Engineer: The target is an acyl-CoA thioesterase from Sphingomonas.

Target sequence: MSLDNLSRRASNRPAVRERRLERIMARNQFWMTERIRVRFTEVDRQSIVQNGAYFTYFSVALNEYFRALPFDRDGENPGAGFHVVSAEIQYRAPLRFDELFDIGARISRVGRSSFTMAYEIFRADGEDAIITGSQVWVNTDQTTRKATPLPDSFRDRVAAAEKQNVEFA

Starting binder sequence: DDDEDFDIVEVESDDGRPAFEVIAPVDDFDSPARIMHALATAAMEKHDGVGGDMTISIRLQRIPSDDDDDPDLYRARAVVEAH

Modelled complex:
């Protein structure tokens, strides 16, 4: 049995192919953005951000997104059961050492047990997304390690924050 | 640390696009983002490429251990598309 079959069954995702190209949003359509300065440890010898380092920026934006969208108000550890199962990143133009940039994060889609984060990176003085990315996250029961439905409270809070910019499956 | 020295291998993709894979223990990572970072970095090193007009697509699958004493594994695969 291939490990790809297990991943596909756990995610239940023909939609992964359909979400490969997330809709690019205008800068002002992100309710959550985070400003970051490129540090020297993130760049290569040409002072250009290493292509893999952008996933660290996605993690920063993800953490700030859920800090601003508290769906687990009863003291539960938010996101403890969330696991990434796929990611995509498109590089259109690089960031350089010491550059300021903004990263917008949104939830573009909510399925039964999964949600899709979409990210766009803008230079501090630019309106074009120069790096775009997405990640599919699956809610998992910590005991069974199986996908489990997202709580209604999660769905309600995402709907309120993203309004018409999110698709519910 | 030997976890930063992932054994990334080039593999065949269904459509001929360059593809790279790693299988590594989950306990050696604080988060799956480190695997995604390593794959993207290694793929770019092997292709001598830089950003701009490139897409990397990554699938991660957690492989449960049959033995409670053995850590679960991640199987991660990256596919690269140049534009």
């Amino acid at each position: 049995m291939s490990l790809d079959n297990l991943s596909r069954r756990a995610s239940n995702r023909p939609a992964v192919r359909e979400r490969r190209l997330e809709r690019i949003m205008a800068r002002n359509q992100f309710w959550m953005t985070e400003r970051i300065r490129v540090r020297f440890t993130e760049v290569d010898r040409q002072s250009i951000v290493q292509n893999g380092a952008y996933f660290t920026y996605f993690s920063v934006a993800l953490n700030e997104y859920f800090r601003a969208l508290p769906f687990d108000r009863d003291g539960e550890n938010p996101g403890a059961g969330f696991h990434v199962v796929s990611a995509e990143i498109q590089y259109r133009a690089p960031l350089r050492f010491d550059e300021l940039f903004d990263i917008g994060a949104r939830i573009s889609r909510v399925g039964r047990s999964s949600f899709t984060m979409a990210y766009e990176i803008f230079r501090a003085d630019g309106e074009d997304a120069i790096i775009t990315g997405s990640q599919v996250w699956v809610n998992t029961d910590q005991t069974t390690r199986k996908a489990t439905p997202l709580p209604d409270s999660f769905r309600d809070r995402v709907a309120a924050a993203e309004k018409q910019n999110v698709e519910f499956a | 640390d030997d976890d930063e020295d992932f054994d990334i291998v080039e593999v065949e993709s269904d459509d001929g696009r360059p593809a790279f894979e790693v299988i590594a223990p989950v306990d050696d990572f604080d988060s799956p983002a480190r695997i995604m970072h390593a794959l993207a970095t290694a793929a770019m090193e092997k292709h001598d490429g830089v950003g701009g007009d490139m897409t990397i697509s990554i699938r991660l699958q957690r492989i449960p251990s049959d033995d409670d004493d053995d850590p679960d594994l991640y199987r991660a695969r990256a596919v690269v598309e140049a534009h």

Analyst: Every structure and binding change here is a computational prediction rather than an observation.

Engineer: Take Pro32Met/Ile58Thr/Gln61Lys. The binder's helix residue Pro32 rests on target Val84, its strand residue Ile58 touches Phe55 and pairs backbones with Ala87, and Gln61 has no regular partner. Which way, if any, does predicted binding move?

Analyst: Sharply downward, so the starting design remains the template. Met32 still meets Val84, but the binder shifts, Thr58 only grazes Ala87, and binder Ser57 loses its hydrogen bond to target Glu88. Disrupted strand pairing is a plausible cause, though no replacement is isolated.

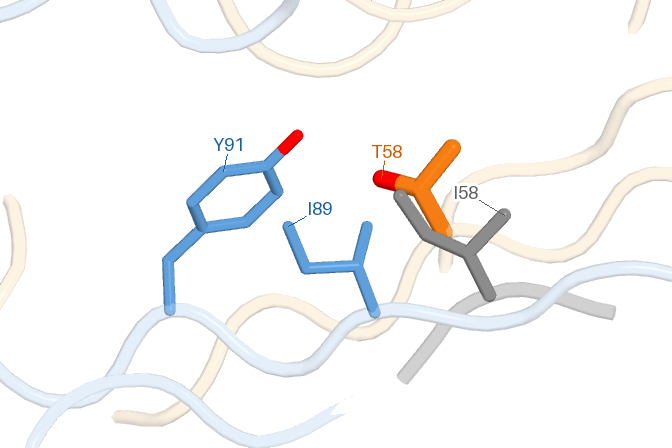
Ile58Thr near target Ile89 and Tyr91, with the old binder overlaid on the new pose, the old side chain gray, the new orange and target residues blue. Throughout, dashed lines are the polar contacts of just the one model drawn; the text goes by what most predictions agree on, which may be fewer bonds.

Engineer: In the binder's helix, Thr41 just brushes target Gly52. After Thr41Gln, is binding more or less avid?

Analyst: More avid, the model suggests, and this becomes the template. Gln41 hydrogen-bonds to the backbone of target Asn51 and Gly52, while binder Met54 settles against Tyr91. The longer amide probably reaches groups that threonine cannot.

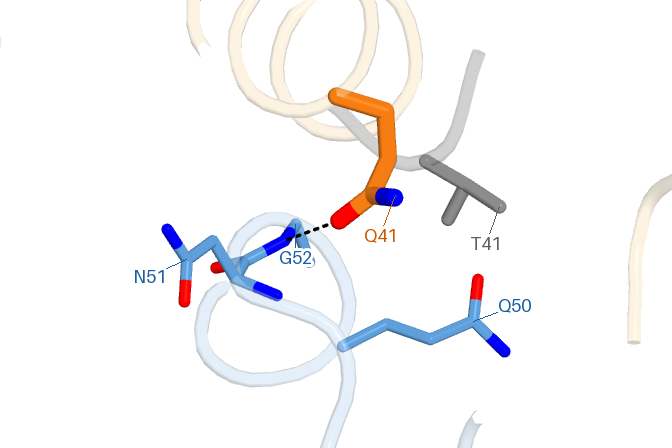
Thr41Gln with target Gln50, Asn51 and Gly52.

Engineer: What would you expect from Arg62Lys/Tyr74His/Val79Leu? On the binder's strands, Arg62 lies against target His83 and hydrogen-bonds to it, Tyr74 skims His83 and Val84, and Val79 has no lasting contact.

Analyst: Expect much weaker binding; the template stays. The model cannot place this variant reliably. Losing the hold on His83 might matter, but there are no new contacts to judge by.

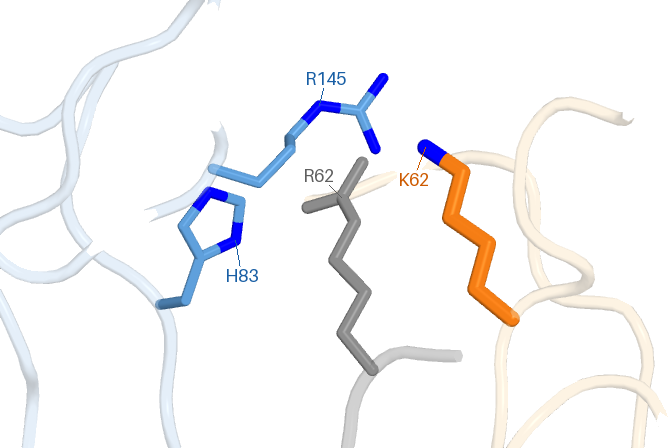
Arg62Lys, overlaid on the earlier pose, with target His83 and Arg145.

Engineer: Tell me whether Arg75Phe affects binding. Arg75, on the binder's third strand, makes no consistent target contact.

Analyst: It doesn't appear to in the prediction, so the template stands. Binder Ala40 gains contact with target Asn51, but Phe75 finds no partner, which probably explains the indifference.

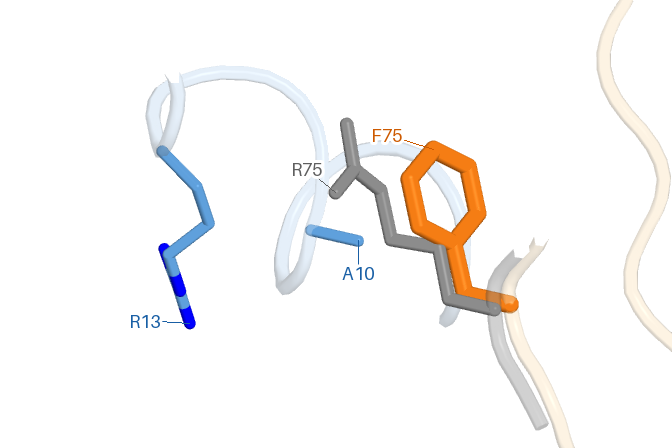
Arg75Phe with target Ala10 and Arg13.

Engineer: Arg77, on that same strand, also lacks a steady partner. Describe the predicted consequence of Arg77Lys.

Analyst: Improvement. This variant is the new template. Lys77 keeps the positive charge and has no steady partner either, so the contacts don't explain the gain.

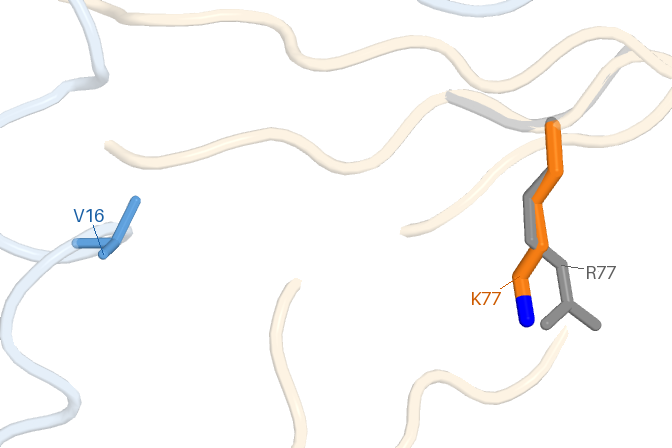
Arg77Lys with target Val16.

Engineer: Gly51 sits in a binder loop without a regular target contact. Where does Gly51Ser move predicted binding?

Analyst: It stays about level, and Gly51 is kept. Binder Gln41 now leans on target Gly52, but the serine engages nothing and seems merely tolerated.

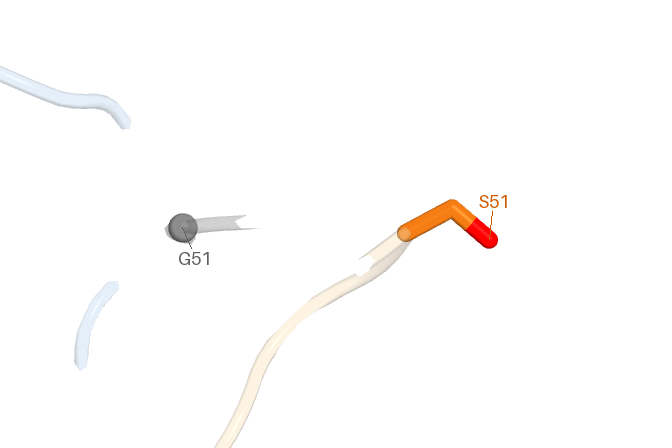
Gly51Ser, with the old binder overlaid on the new pose and no target residue close enough to draw.

Engineer: The binder's helix residue Met36 lies against target Phe55. Does Met36Ile bind more or less avidly?

Analyst: Less avidly, by prediction, so Met36 stays. Ile36 touches both Phe55 and Val84, but binder Phe-facing helix and strand may sit differently, since binder Leu60 loses target Ser86. A stiff, branched side chain perhaps fits here less well than flexible methionine.

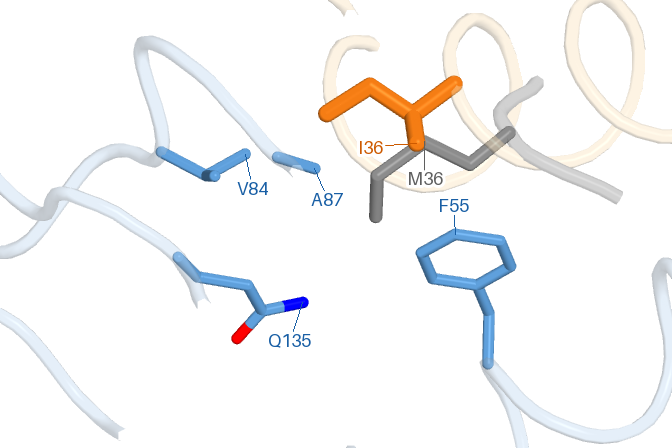
Met36Ile with target Phe55, Val84, Ala87 and Gln135.

Engineer: What would you expect from Pro64Asp? This binder loop proline rests against target Arg145.

Analyst: Expect weaker binding, leaving the template unchanged. Despite its opposite charge, Asp64 hardly reaches Arg145. Binder Arg62 also loses target His83, and Leu60 loses Ser86. Proline's rigidity may help position the neighboring strand.

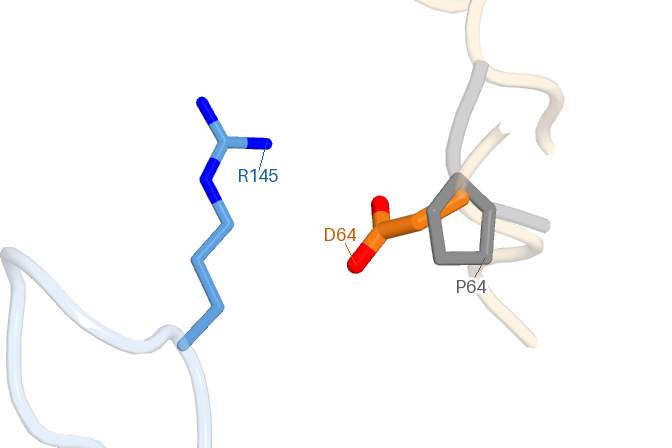
Pro64Asp with target Arg145, the old binder overlaid on the new pose.

Engineer: Tell me whether Ala40Pro/Ile56His/Ser57Asp affects binding. The binder's helix residue Ala40 lightly meets target Asn51, Gly52, Phe55 and Tyr91. On its second strand, Ile56 pairs backbones with Ile89 and touches Tyr91, while Ser57 hydrogen-bonds to Glu88.

Analyst: It seems to: predicted binding weakens greatly, and the template stays. No dependable pose emerges. Proline could distort the helix, histidine could spoil a nonpolar fit, and aspartate could repel Glu88, but their effects cannot be separated.

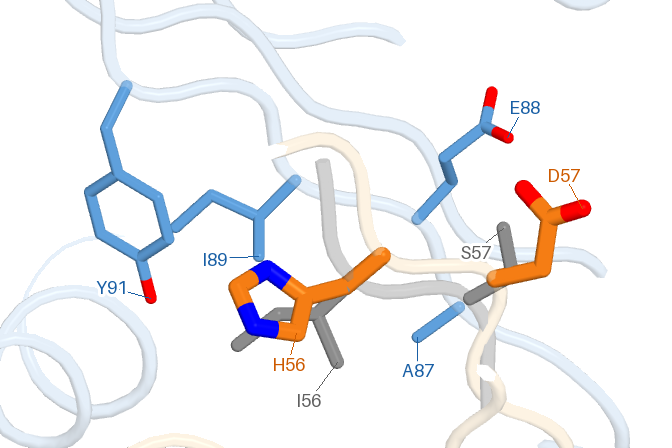
Ile56His and Ser57Asp, overlaid on the earlier pose, with target Ala87, Glu88, Ile89 and Tyr91.

Engineer: Consider Ala33Phe/Met44Gln/Leu60Phe. In the binder's helix, Ala33 grazes target Phe55 and Ser59, and Met44 touches Asn51. Its strand residue Leu60 lies along Val84, Val85 and Ser86, pairing backbones with Val85. A verdict on the prediction?

Analyst: Improvement, and all three enter the template. Phe33 nestles among target Phe55, Phe58, Ser59, Leu62, Gln135 and Trp137. Gln44 adds a hydrogen bond to Asn51's backbone, and Phe60 keeps leucine's contacts. The binder shifts, its Met36 gaining Val84 and Ala87 and its His37 bonding to Thr56, while Arg62 loses His83 and Pro64 loses Arg145. Filling the largely hydrophobic pocket around Phe33 looks helpful, though credit belongs to the group.

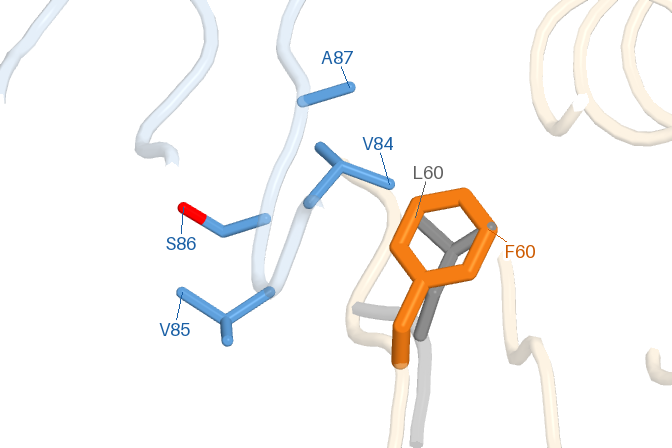
Leu60Phe with target Val84, Val85, Ser86 and Ala87.

Engineer: Binder Met36 now spans target Phe55, Val84 and Ala87. Which way does Met36Asn move predicted binding?

Analyst: Downward, so methionine stays. Asn36 retains only Phe55. A short polar side chain probably covers this nonpolar patch poorly.

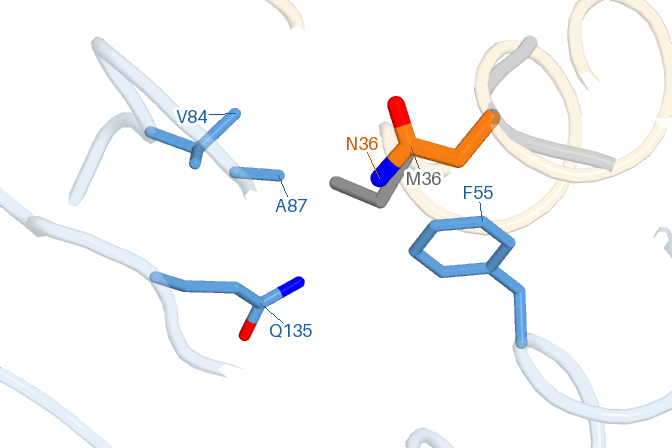
Met36Asn with target Phe55, Val84, Ala87 and Gln135.

Engineer: Binder Phe33 occupies its pocket, Gln44 bonds to target Asn51, and Arg62 lies against the similarly charged target Arg145. After Phe33Met/Gln44Leu/Arg62Ile, is binding more or less avid?

Analyst: Less avid in the model, and the template holds. Met33 misses Trp137, and Leu44 gives up the hydrogen bond, scarcely reaching Asn51. Ile62 touches His83 and Arg145 without the charge conflict, but any benefit seems outweighed.

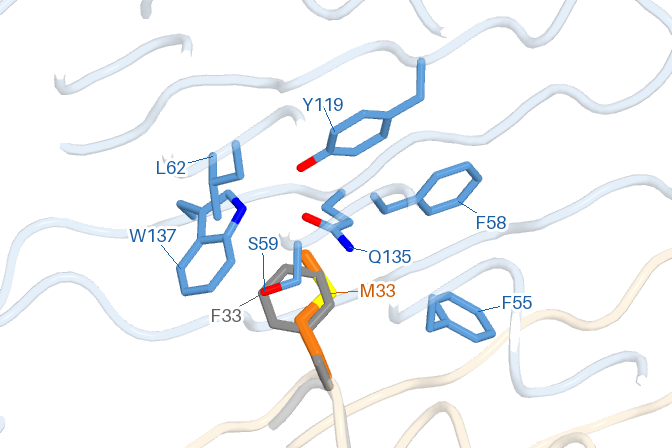
Phe33Met with target Phe55, Phe58, Leu62 and Trp137 among the surrounding residues.

Engineer: What would you expect from Pro32Ile/Phe33Tyr/Met36Phe? In the binder's helix, Pro32 meets target Val84, Phe33 fills the pocket, and Met36 covers Phe55, Val84 and Ala87.

Analyst: Expect weaker binding, with no change of template. Ile32 keeps Val84, but Tyr33 retains only Phe55 and Ser59, and Phe36 loses Val84. Binder Phe29 gains Trp137, while His37 loses Gly52, Ala53 and Thr56. The added bulk may keep the helix from seating properly.

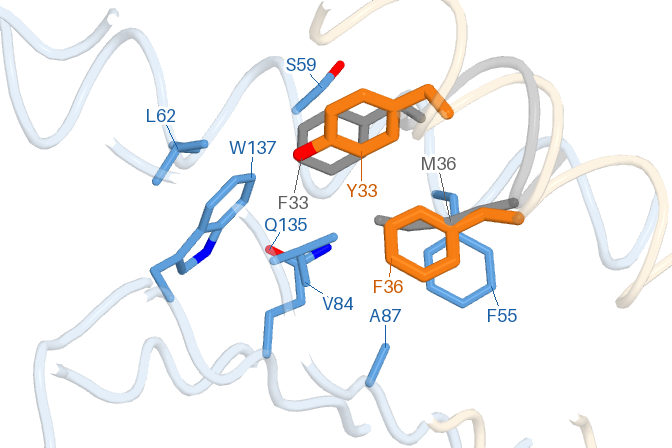
Phe33Tyr and Met36Phe with target residues including Phe55, Ser59, Val84 and Trp137.

Engineer: Tell me whether Pro25Asn/Pro32Phe/Gly52Ile affects binding. Binder Pro32 touches target Val84, while Pro25 in the first strand and Gly52 in a loop have no regular partners.

Analyst: It seems to: predicted binding improves, making this the template. Phe32 covers target His83 and Val84, Ile52 lies against the Arg92, Ala93 and Pro94 loop, and Asn25 remains unengaged. Binder Phe29 gains Phe82 and Trp137, and Gly51 bonds through its backbone to target Asn51, although Asp53 loses its bond to Gln90 and Phe60 loses Ser86. Wider coverage at both ends of the interface probably helps, but individual contributions are unknown.

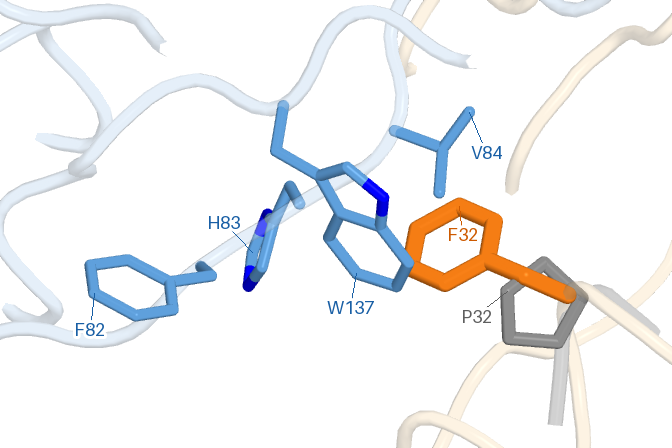
Pro32Phe with target Phe82, His83, Val84 and Trp137.

Engineer: Now Phe29Arg/Ile58Leu/Arg62Met. The binder's helix residue Phe29 touches target Phe82 and Trp137, Ile58 pairs backbones with Ala87, and Arg62 abuts Arg145. What is the predicted effect?

Analyst: None to speak of, so the template stays. Arg29 trades Phe82 for Gly79 while keeping Trp137. Leu58 preserves the pairing and adds contact with Ala87, and Met62 meets Arg145 without repulsion. Gains and losses may cancel, or each may be small.

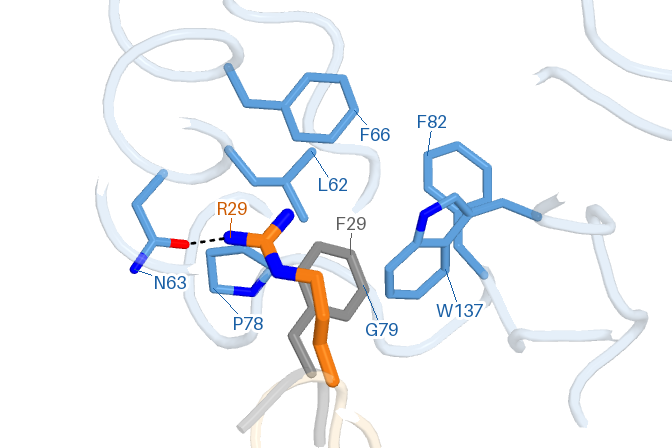
Phe29Arg with target residues including Gly79, Phe82 and Trp137.

Engineer: Binder Phe33 still sits in the pocket lined by target Phe55, Phe58, Leu62 and Trp137. Which way does Phe33Tyr alone move predicted binding?

Analyst: It stays roughly put, and Phe33 is retained. Tyr33 keeps the pocket contacts and hydrogen-bonds to target Tyr119 and Gln135, but binder Met36 loses Val84 and Ala87. The new bonds may only offset that loss and the cost of burying a hydroxyl. Tyrosine can evidently fit, so its poor seating earlier probably reflected its neighbors.

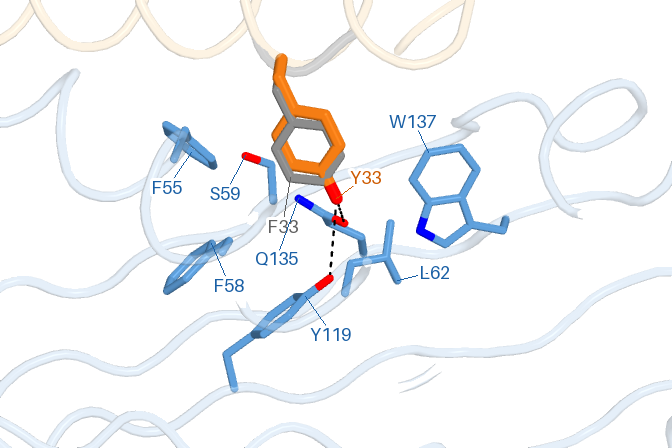
Phe33Tyr with target residues including Phe55, Tyr119, Gln135 and Trp137.

Engineer: Binder Ile52 touches target Arg92, Ala93 and Pro94, Arg59 rests on Ser86, and Phe60 covers Val84 and Val85. Does Ile52Leu/Arg59Leu/Phe60Lys bind more or less avidly?

Analyst: Less avidly, the model indicates, so the template stands. Leu52 loses Arg92, and Leu59 only skims Val85 and Ser86. Lys60 keeps the Val85 pairing but swaps nonpolar contact with Val84 for a bond to its backbone. Binder Tyr74 gains a bond to Arg145, yet Phe32 loses His83, Phe33 loses Gln135 and Met36 loses Val84. Looser packing overall is the likely cause.

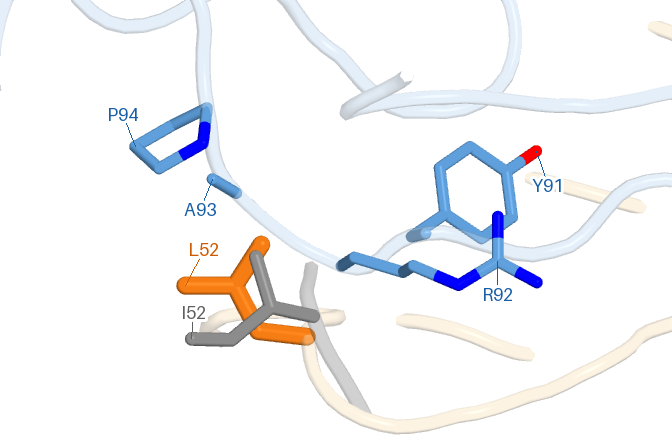
Ile52Leu with target Tyr91, Arg92, Ala93 and Pro94.

Engineer: Which design is best overall?

Analyst: The current template, carrying Pro25Asn/Pro32Phe/Ala33Phe/Thr41Gln/Met44Gln/Gly52Ile/Leu60Phe/Arg77Lys. It is predicted to bind far better than the start, with a confidently modelled interface.

Final binder sequence: DDDEDFDIVEVESDDGRPAFEVIANVDDFDSFFRIMHALAQAAQEKHDGVGIDMTISIRFQRIPSDDDDDPDLYRAKAVVEAH

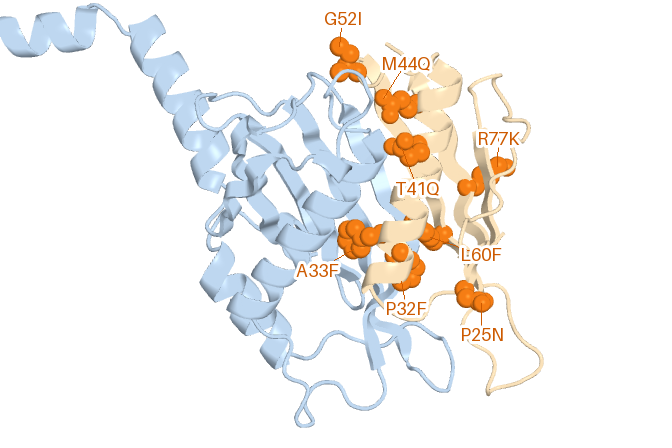
The final complex, with the target pale blue, the binder pale orange and side chains differing from the start as orange spheres.

Engineer: What does this target want from a binder?

Analyst: The predictions favor a strand and a helix working together. Binder residues 53 to 60 pair backbones with target Val85, Ala87, Ile89 and Tyr91, with nonpolar side chains at 54, 56, 58 and 60, and Ser57 facing Glu88. Just before that strand, Ile52 covers the target's Arg92 to Pro94 loop.

On the helix, they favor phenylalanine or tyrosine at 33 for the pocket by target Phe55 and Trp137, and methionine at 36. Glutamine at 41 reaches the target backbone around Asn51 and Gly52. Phe32 and Gln44 also suit their surroundings, though their support comes only from combined replacements.

They disfavor isoleucine or asparagine at 36 and, on the template where it appears, aspartate at 64. Combinations that crowd the helix or put polar residues at the strand's nonpolar positions also fare poorly, and an added hydrogen bond seems to offer little when nearby packing is lost.